Substitutions in a minibinder against a DUF559 domain-containing protein

The target was a DUF559 domain-containing protein from Pseudomonadota, or possibly one domain of it: MASLDRFRRNASRRLRSDSTDWERKLWAHLWRIPLKHGHFRRQAPIGKYIVDFACHTLKLVIEIDGAQHNQDANLQRDAERDRWLSSQGYRVVRFTNDDVKHQINAVLDTIYAVVEERRLFKGDR

The starting design was a helical minibinder of 64 residues: SKAERLIKRLERILAKGKANGGKFEGYDEAVDAHEEFLNESPDPKEKKEVERAMKALIDAVESQ

In silico complex, binder last:
Amino acid sequence: MASLDRFRRNASRRLRSDSTDWERKLWAHLWRIPLKHGHFRRQAPIGKYIVDFACHTLKLVIEIDGAQHNQDANLQRDAERDRWLSSQGYRVVRFTNDDVKHQINAVLDTIYAVVEERRLFKGDR
Amino acid sequence: SKAERLIKRLERILAKGKANGGKFEGYDEAVDAHEEFLNESPDPKEKKEVERAMKALIDAVESQ
């Protein structure tokens, strides 16, 4: 009885902690990306969705996909979400937890390139 | 100054974390404080000093 309850609590805490850790790591590094205007926001609401990070000025969304997020029917929901965000003018860039954990500089290089591309197309933003 | 207080805060977290087996208590709040500091358009010299301290702390945290 108590053993089963402890298992359920530990499993849930572990999953939340892992995803939160890599979101926090990326957030700690995002200041390295220069923005002419605007700011990155965490847990940003866009329509009915809450995205991991957004720059509304450039209409850029950054998502970190955990293992649970990448499974099963979640891939179909991610595609629907991405299509809707794209229809609203947002560019969505996705990274895995492993990308952030092991390849943070490559992640930042990718984000920087997208920021520069969006700034060019948005002109005076 | 705000920059001096933030630097001392970052340095304290770094020192305590190294002494505490790599547990850097207050790190998440320090990351947020650094973002708030940057949003206030700080003097470039102070900005560089805070960034140096923040970079040292990030490096220590991530080398664990």
């Amino acid at each position: 009885m108590a053993s089963l309850d402890r298992f359920r609590r530990n499993a849930s805490r572990r999953l939340r902690s892992d995803s939160t850790d890599w979101e926090r790591k990326l957030w700690a590094h995002l200041w390295r990306i220069p923005l002419k205007h605007g700011h990155f926001r965490r847990q940003a609401p866009i329509g009915k969705y809450i995205v991991d990070f957004a720059c509304h000025t450039l209409k850029l969304v950054i998502e970190i996909d955990g293992a649970q997020h990448n499974q099963d029917a979640n891939l179909q929901r991610d595609a629907e979400r991405d299509r809707w965000l794209s229809s609203q003018g947002y560019r969505v860039v996705r990274f895995t937890n492993d990308d952030v954990k092991h390849q943070i500089n490559a992640v930042l290089d990718t984000i920087y390139a997208v920021v520069e591309e969006r700034r060019l197309f948005k002109g005076d933003r | 100054s705000k920059a001096e207080r933030l630097i001392k805060r970052l340095e304290r977290i770094l020192a305590k974390g190294k002494a505490n087996g790599g547990k850097f208590e207050g790190y998440d709040e320090a990351v947020d404080a650094h973002e708030e500091f940057l949003n206030e358009s700080p003097d470039p010299k102070e900005k560089k000093e805070v960034e140096r301290a923040m970079k040292a702390l990030i490096d220590a945290v991530e080398s664990q």

The site centered on a helical stretch of the target, where W27, A28, H29 and W31 lay between the basic residues R24, K25 and R32, with H39 and R42 in loops nearby. From the binder's second helix, V31 rested on target W27 and A28, E35 on W27, H34 and L38 on W31, and N39 on H39. Binder D28 formed a salt bridge with target R24, while D32 paired with R42 and hydrogen-bonded to W27. From the third helix, E51 met target W31, and I58 and E62 met H29, with E62 adding a hydrogen bond.

Every structure here, and every gain, loss or tie, was estimated by computation rather than measured. Each variant was compared with the reference, meaning the best design up to that point.

1. V31K/E51F underperformed the starting design in silico. Binder V31, in the second helix, had sat against target W27 and A28, and E51, in the third, against W31. The variant could not be placed reliably on the target, so its contacts were unknown. A long, charged lysine plausibly suited the nonpolar patch less well than valine, but its effect could not be separated from that of the phenylalanine.

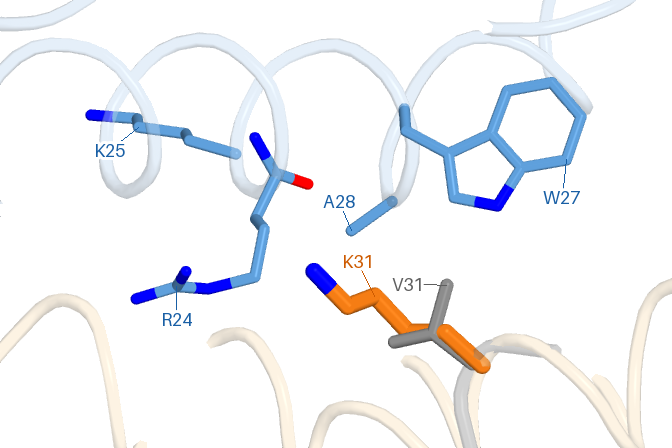
V31K is overlaid on the earlier pose near target R24, K25, W27 and A28, with the old side chain in gray, the new one in orange and target residues in blue. These views use one predicted model apiece and draw its polar contacts as dashes; only those that persist from model to model count as bonds in the text.

2. D28A/E62F was predicted to bind more weakly than the starting design. It removed two binder carboxylates, one paired with target R24 and the other hydrogen-bonded to H29. Neither alanine nor phenylalanine can supply those interactions, and no dependable pose emerged. Either loss might have been responsible.

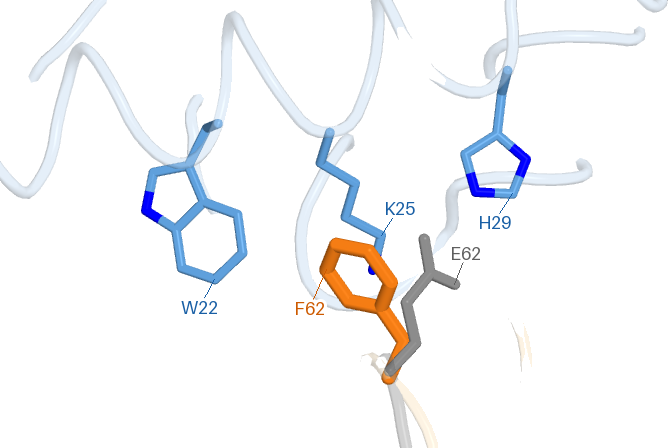
E62F is superimposed on the earlier pose beside target W22, K25 and H29.

3. D28I/V31E, both in the second helix, was computed to be unfavorable. Isoleucine could not keep the salt bridge to target R24, and glutamate put a charge where valine had covered W27 and A28. The binding geometry was uncertain, but the result suggested that the placement of acidic and nonpolar groups mattered, since the net charge had not changed.

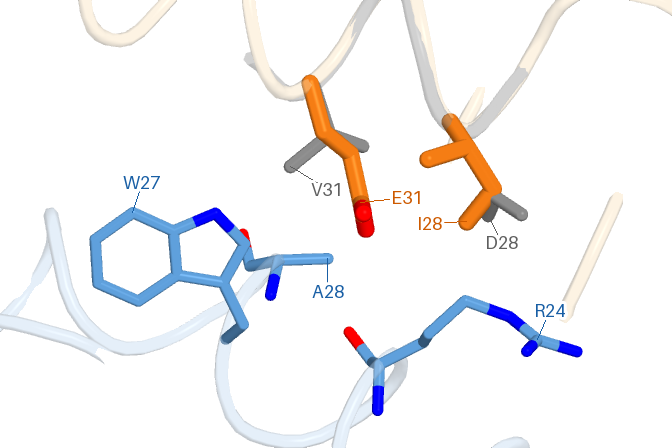
D28I and V31E are laid onto the earlier pose with target R24, W27 and A28.

4. K55S outperformed the starting design in silico. The lysine, in the binder's third helix, had made no consistent contact with the target, whereas serine formed a hydrogen bond to target R32. A likely reading was that a small hydroxyl group made a better neighbor for arginine than another long, positive side chain. This variant became the reference.

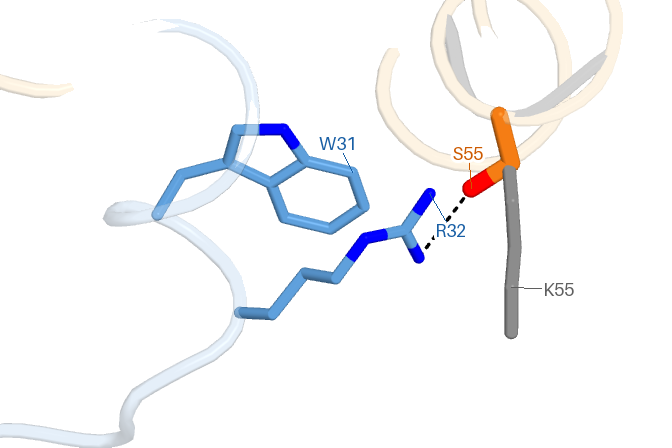
K55S is shown with target W31 and R32, with the old binder laid onto the new pose.

5. Y27F was far inferior to the new reference by the score. Binder Y27, in the second helix, had only grazed target A28, yet removing its hydroxyl left the complex without a trustworthy pose. That light contact did not explain so large a drop. The hydroxyl may have supported the binder's own structure, and tyrosine was retained.

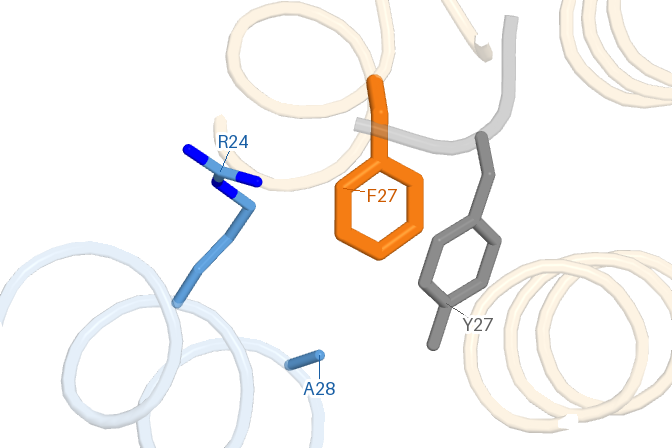
Y27F appears beside target R24 and A28.

6. For D32K, the prediction was weaker binding. In the current reference, this second-helix aspartate touched target W27 and R42 only lightly. Lysine found no lasting partner, and the hydrogen bond from binder S55 to target R32 disappeared as well. Repulsion from target R42 could have shifted the binder, which would account for a loss on another helix.

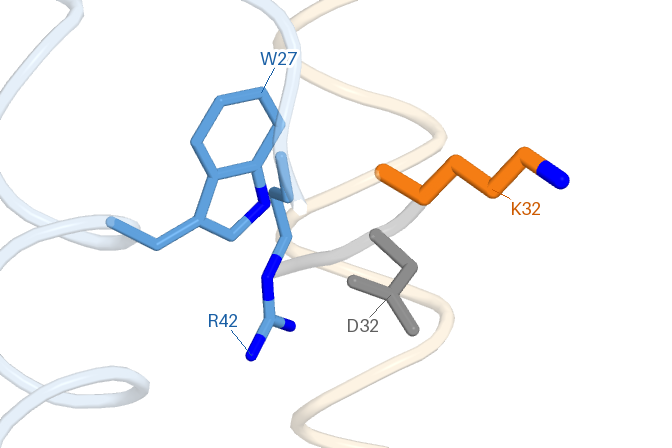
D32K is drawn with target W27 and R42.

7. N39H/E51F underperformed the reference in silico. The new histidine in the binder's second helix stayed against target H39 and added a hydrogen bond to it, while phenylalanine lay against target W31, as glutamate had. These contacts did not account for the decline. E51F had now appeared in two unfavorable pairs, which cast suspicion on a bulky ring there without isolating it.

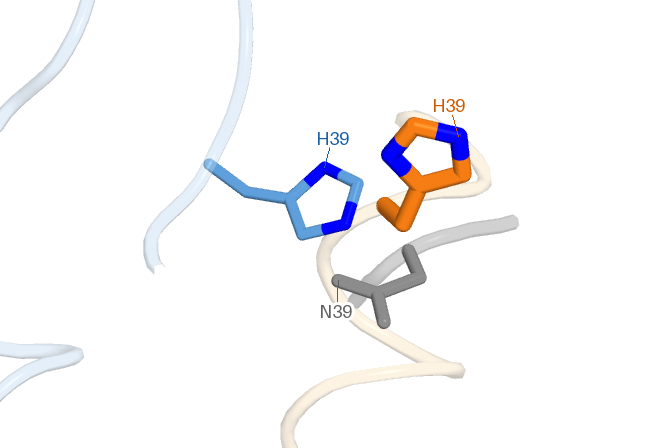
Binder substitution N39H is shown next to the target's own H39.

8. H34L/E62D was computed to be strongly unfavorable. Binder H34 had leaned on target W31 from the second helix, and E62 had hydrogen-bonded to H29 from the third. The variant's position on the target was unresolved. Aspartate keeps the charge but is one methylene shorter, so it may have fallen short of H29, although losing the histidine ring could also have contributed.

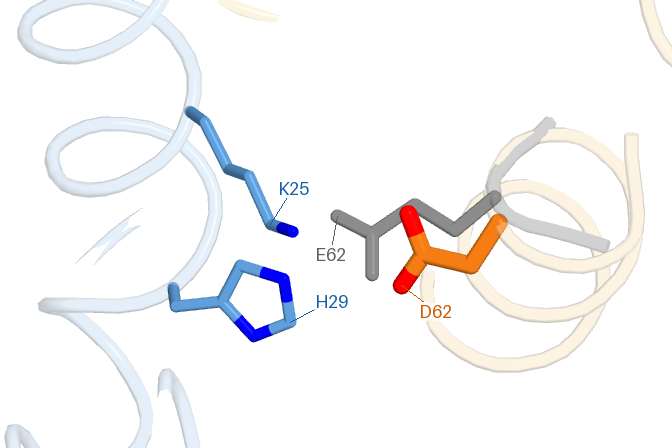
E62D is overlaid on the earlier pose near target K25 and H29.

9. E62R, on its own, was predicted to bind much more weakly. The glutamate had both rested on target H29 and hydrogen-bonded to it, and with arginine no credible docking remained. Reversing the charge probably cost that bond and brought a cation close to target K25. This single substitution showed that binder position 62 was sensitive in itself.

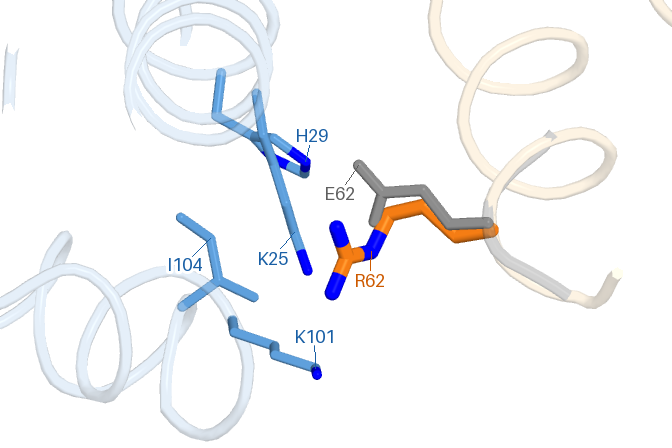
E62R is superimposed on the earlier pose with target K25, H29, K101 and I104.

10. I58A/E62D, both in the third helix, underperformed by a wide margin in silico. In the reference, binder I58 lay against target H29 and W31, and E62 also engaged H29. Shortening both side chains presumably withdrew much of the support around that histidine, though there was no reliable model to confirm it or to divide the cost. The reference still carried only K55S.

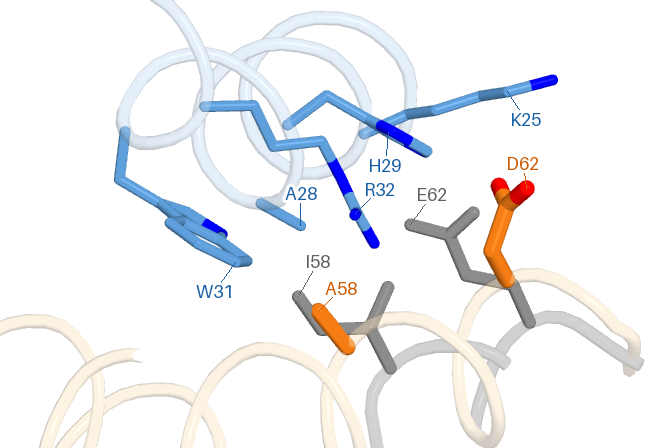
I58A and E62D are shown among target K25, A28, H29, W31 and R32.

11. D32P/E35H was superior to the reference by the score. In the second helix, binder E35 had simply rested on target W27, whereas histidine contacted both W27 and W31 and hydrogen-bonded to the W27 backbone. Proline gave up the aspartate's faint contacts with target W27 and R42, and binder D28 lost its salt bridge to R24. A ring that can both pack against tryptophans and donate a hydrogen bond offered a plausible explanation, but neither substitution was tested alone. Both were carried forward.

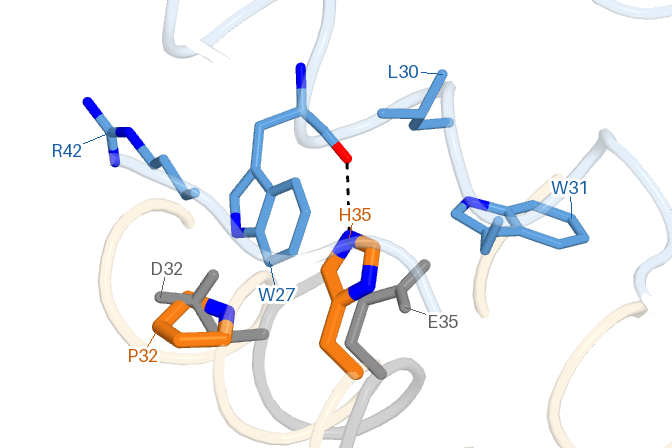
D32P and E35H appear with target W27, L30, W31 and R42.

12. With E51S, the design was predicted to bind more tightly. This third-helix position touched target W31 both before and after, so no new contact explained the gain. Perhaps a small, neutral side chain sat more easily beside the indole ring than a carboxylate, which is costly to shield from water. Serine joined the reference.

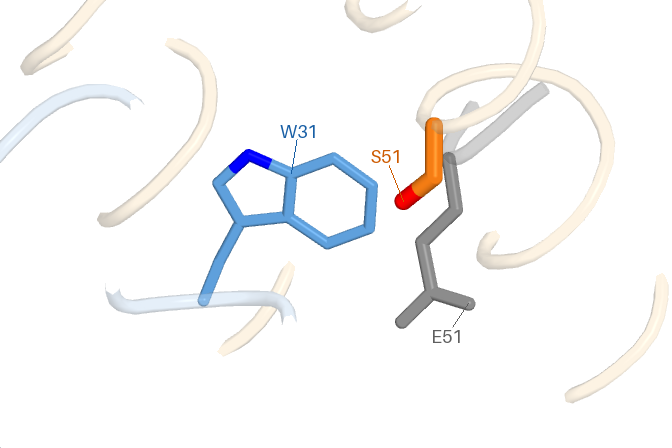
E51S is drawn beside target W31.

13. Y27A/H34F was computed to be highly unfavorable. These second-helix residues had made a glancing contact with target A28 and a fuller one with W31, respectively, and the variant had no well-defined placement. The result echoed the earlier sensitivity of binder Y27, but this pair alone could not show how much of the cost came from position 34.

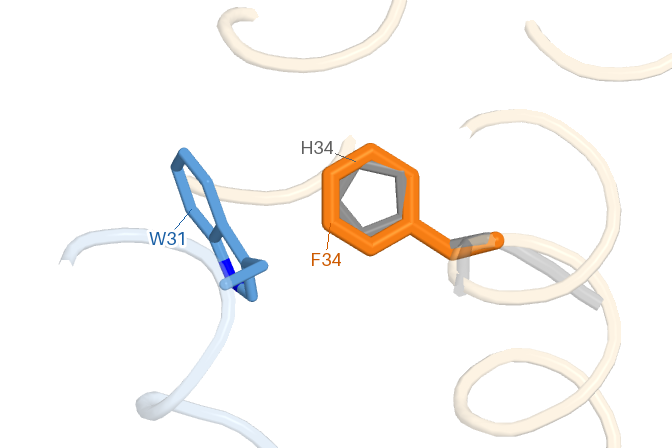
H34F is laid onto the earlier pose next to target W31.

14. H34F alone was inferior by the score. Phenylalanine lay against target W31 as histidine had, so the contacts left the decline unexplained. The smaller size or polar nitrogens of histidine may have suited this spot. The loss was milder than in the preceding pair, which implied that Y27A had added a cost of its own.

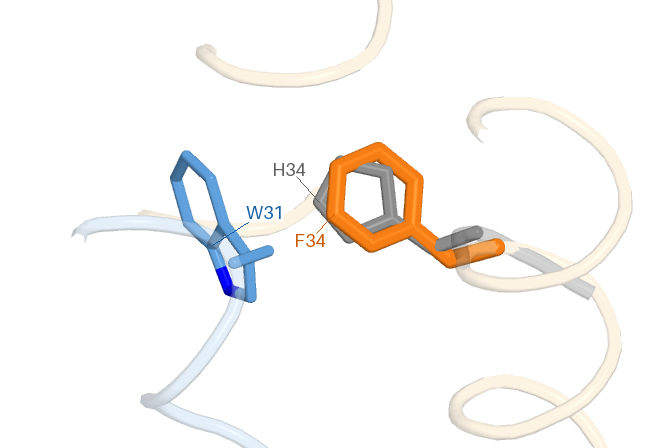
H34F is shown with target W31.

15. L38I was computed to be about neutral. Leucine, in the second helix, had reached target W31, while its beta-branched isomer made no persistent contact with the target. That particular contact therefore seemed to contribute little, at least when a similar hydrophobic residue took its place. The reference kept leucine.

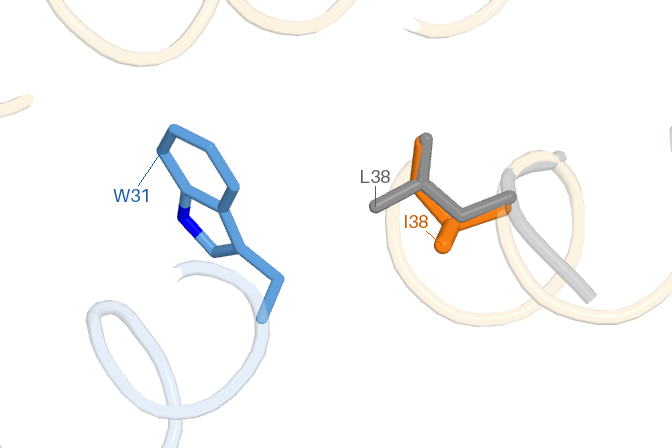
L38I appears near target W31.

16. L10I/P32D outperformed the reference in silico. Binder position 10, in the first helix, had no regular contact with the target as either leucine or isoleucine. Aspartate, returning to position 32, made a hydrogen bond to target W27 and a salt bridge to R42, neither of which proline had offered. Those bonds, and relief of the strain that proline usually puts on a helix, were reasonable explanations, although an internal effect of L10I could not be excluded. Both substitutions were kept.

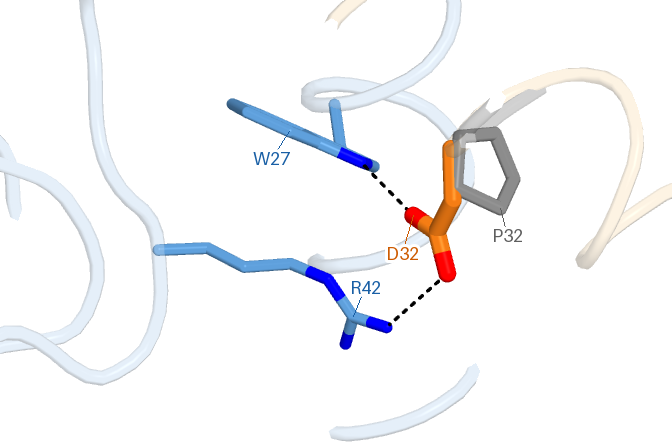
P32D is drawn with target W27 and R42.

17. H34F/E62L was predicted to bind far more weakly. Phenylalanine maintained the contact with target W31, but leucine only brushed K25 and H29, where glutamate had lain against both and hydrogen-bonded to H29. Binder I58 also lost its hold on H29, and a new salt bridge from D32 to target R24 did not compensate. Since H34F alone had cost less in an earlier reference, losing the glutamate probably deepened the decline.

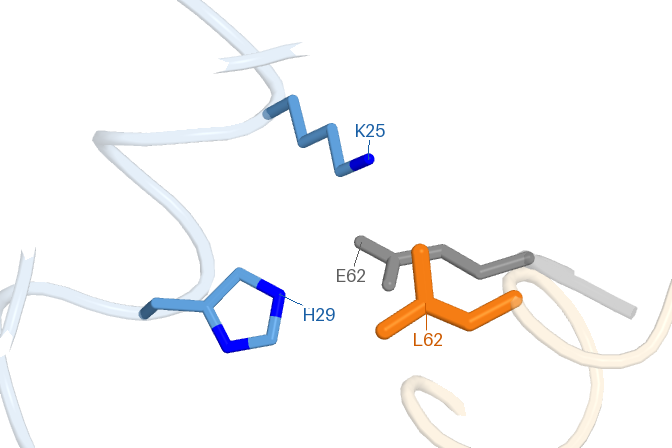
E62L is shown beside target K25 and H29.

The best design overall was variant 16, which differed from the start by L10I/E35H/E51S/K55S and was far superior to it by the score. Its sequence was: SKAERLIKRIERILAKGKANGGKFEGYDEAVDAHHEFLNESPDPKEKKEVSRAMSALIDAVESQ

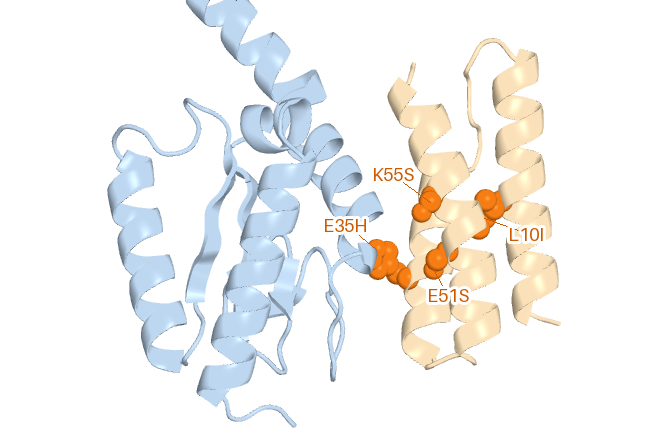
The whole final complex is shown with the target in pale blue, the binder in pale orange and the side chains that differ from the start as orange spheres.

In this confidently modelled complex, the second and third helices carried the interface. Around target W27, A28 and W31, the predictions favored a compact nonpolar residue, valine, at binder position 31 and histidines at 34 and 35, with H35 also reaching target L30 and bonding to the W27 backbone. They favored small, neutral serines at 51 and 55, beside target W31 and R32, and accepted either leucine or isoleucine at 38. Binder I58 supplied hydrophobic bulk against target A28 and H29, and N39 stayed against H39. The evidence for positions 28, 31, 35, 39 and 58 came only from paired substitutions.

Toward the target's basic residues, the predictions favored acidic partners: binder D28 for R24, D32 for R42, and especially E62, which lay against K25 and hydrogen-bonded to H29. They also favored keeping binder Y27, despite its slight contact. The clearest things to avoid, by these estimates, were a positive charge at binder positions 32, 55 or 62, phenylalanine at 34, and loss of the tyrosine hydroxyl at 27.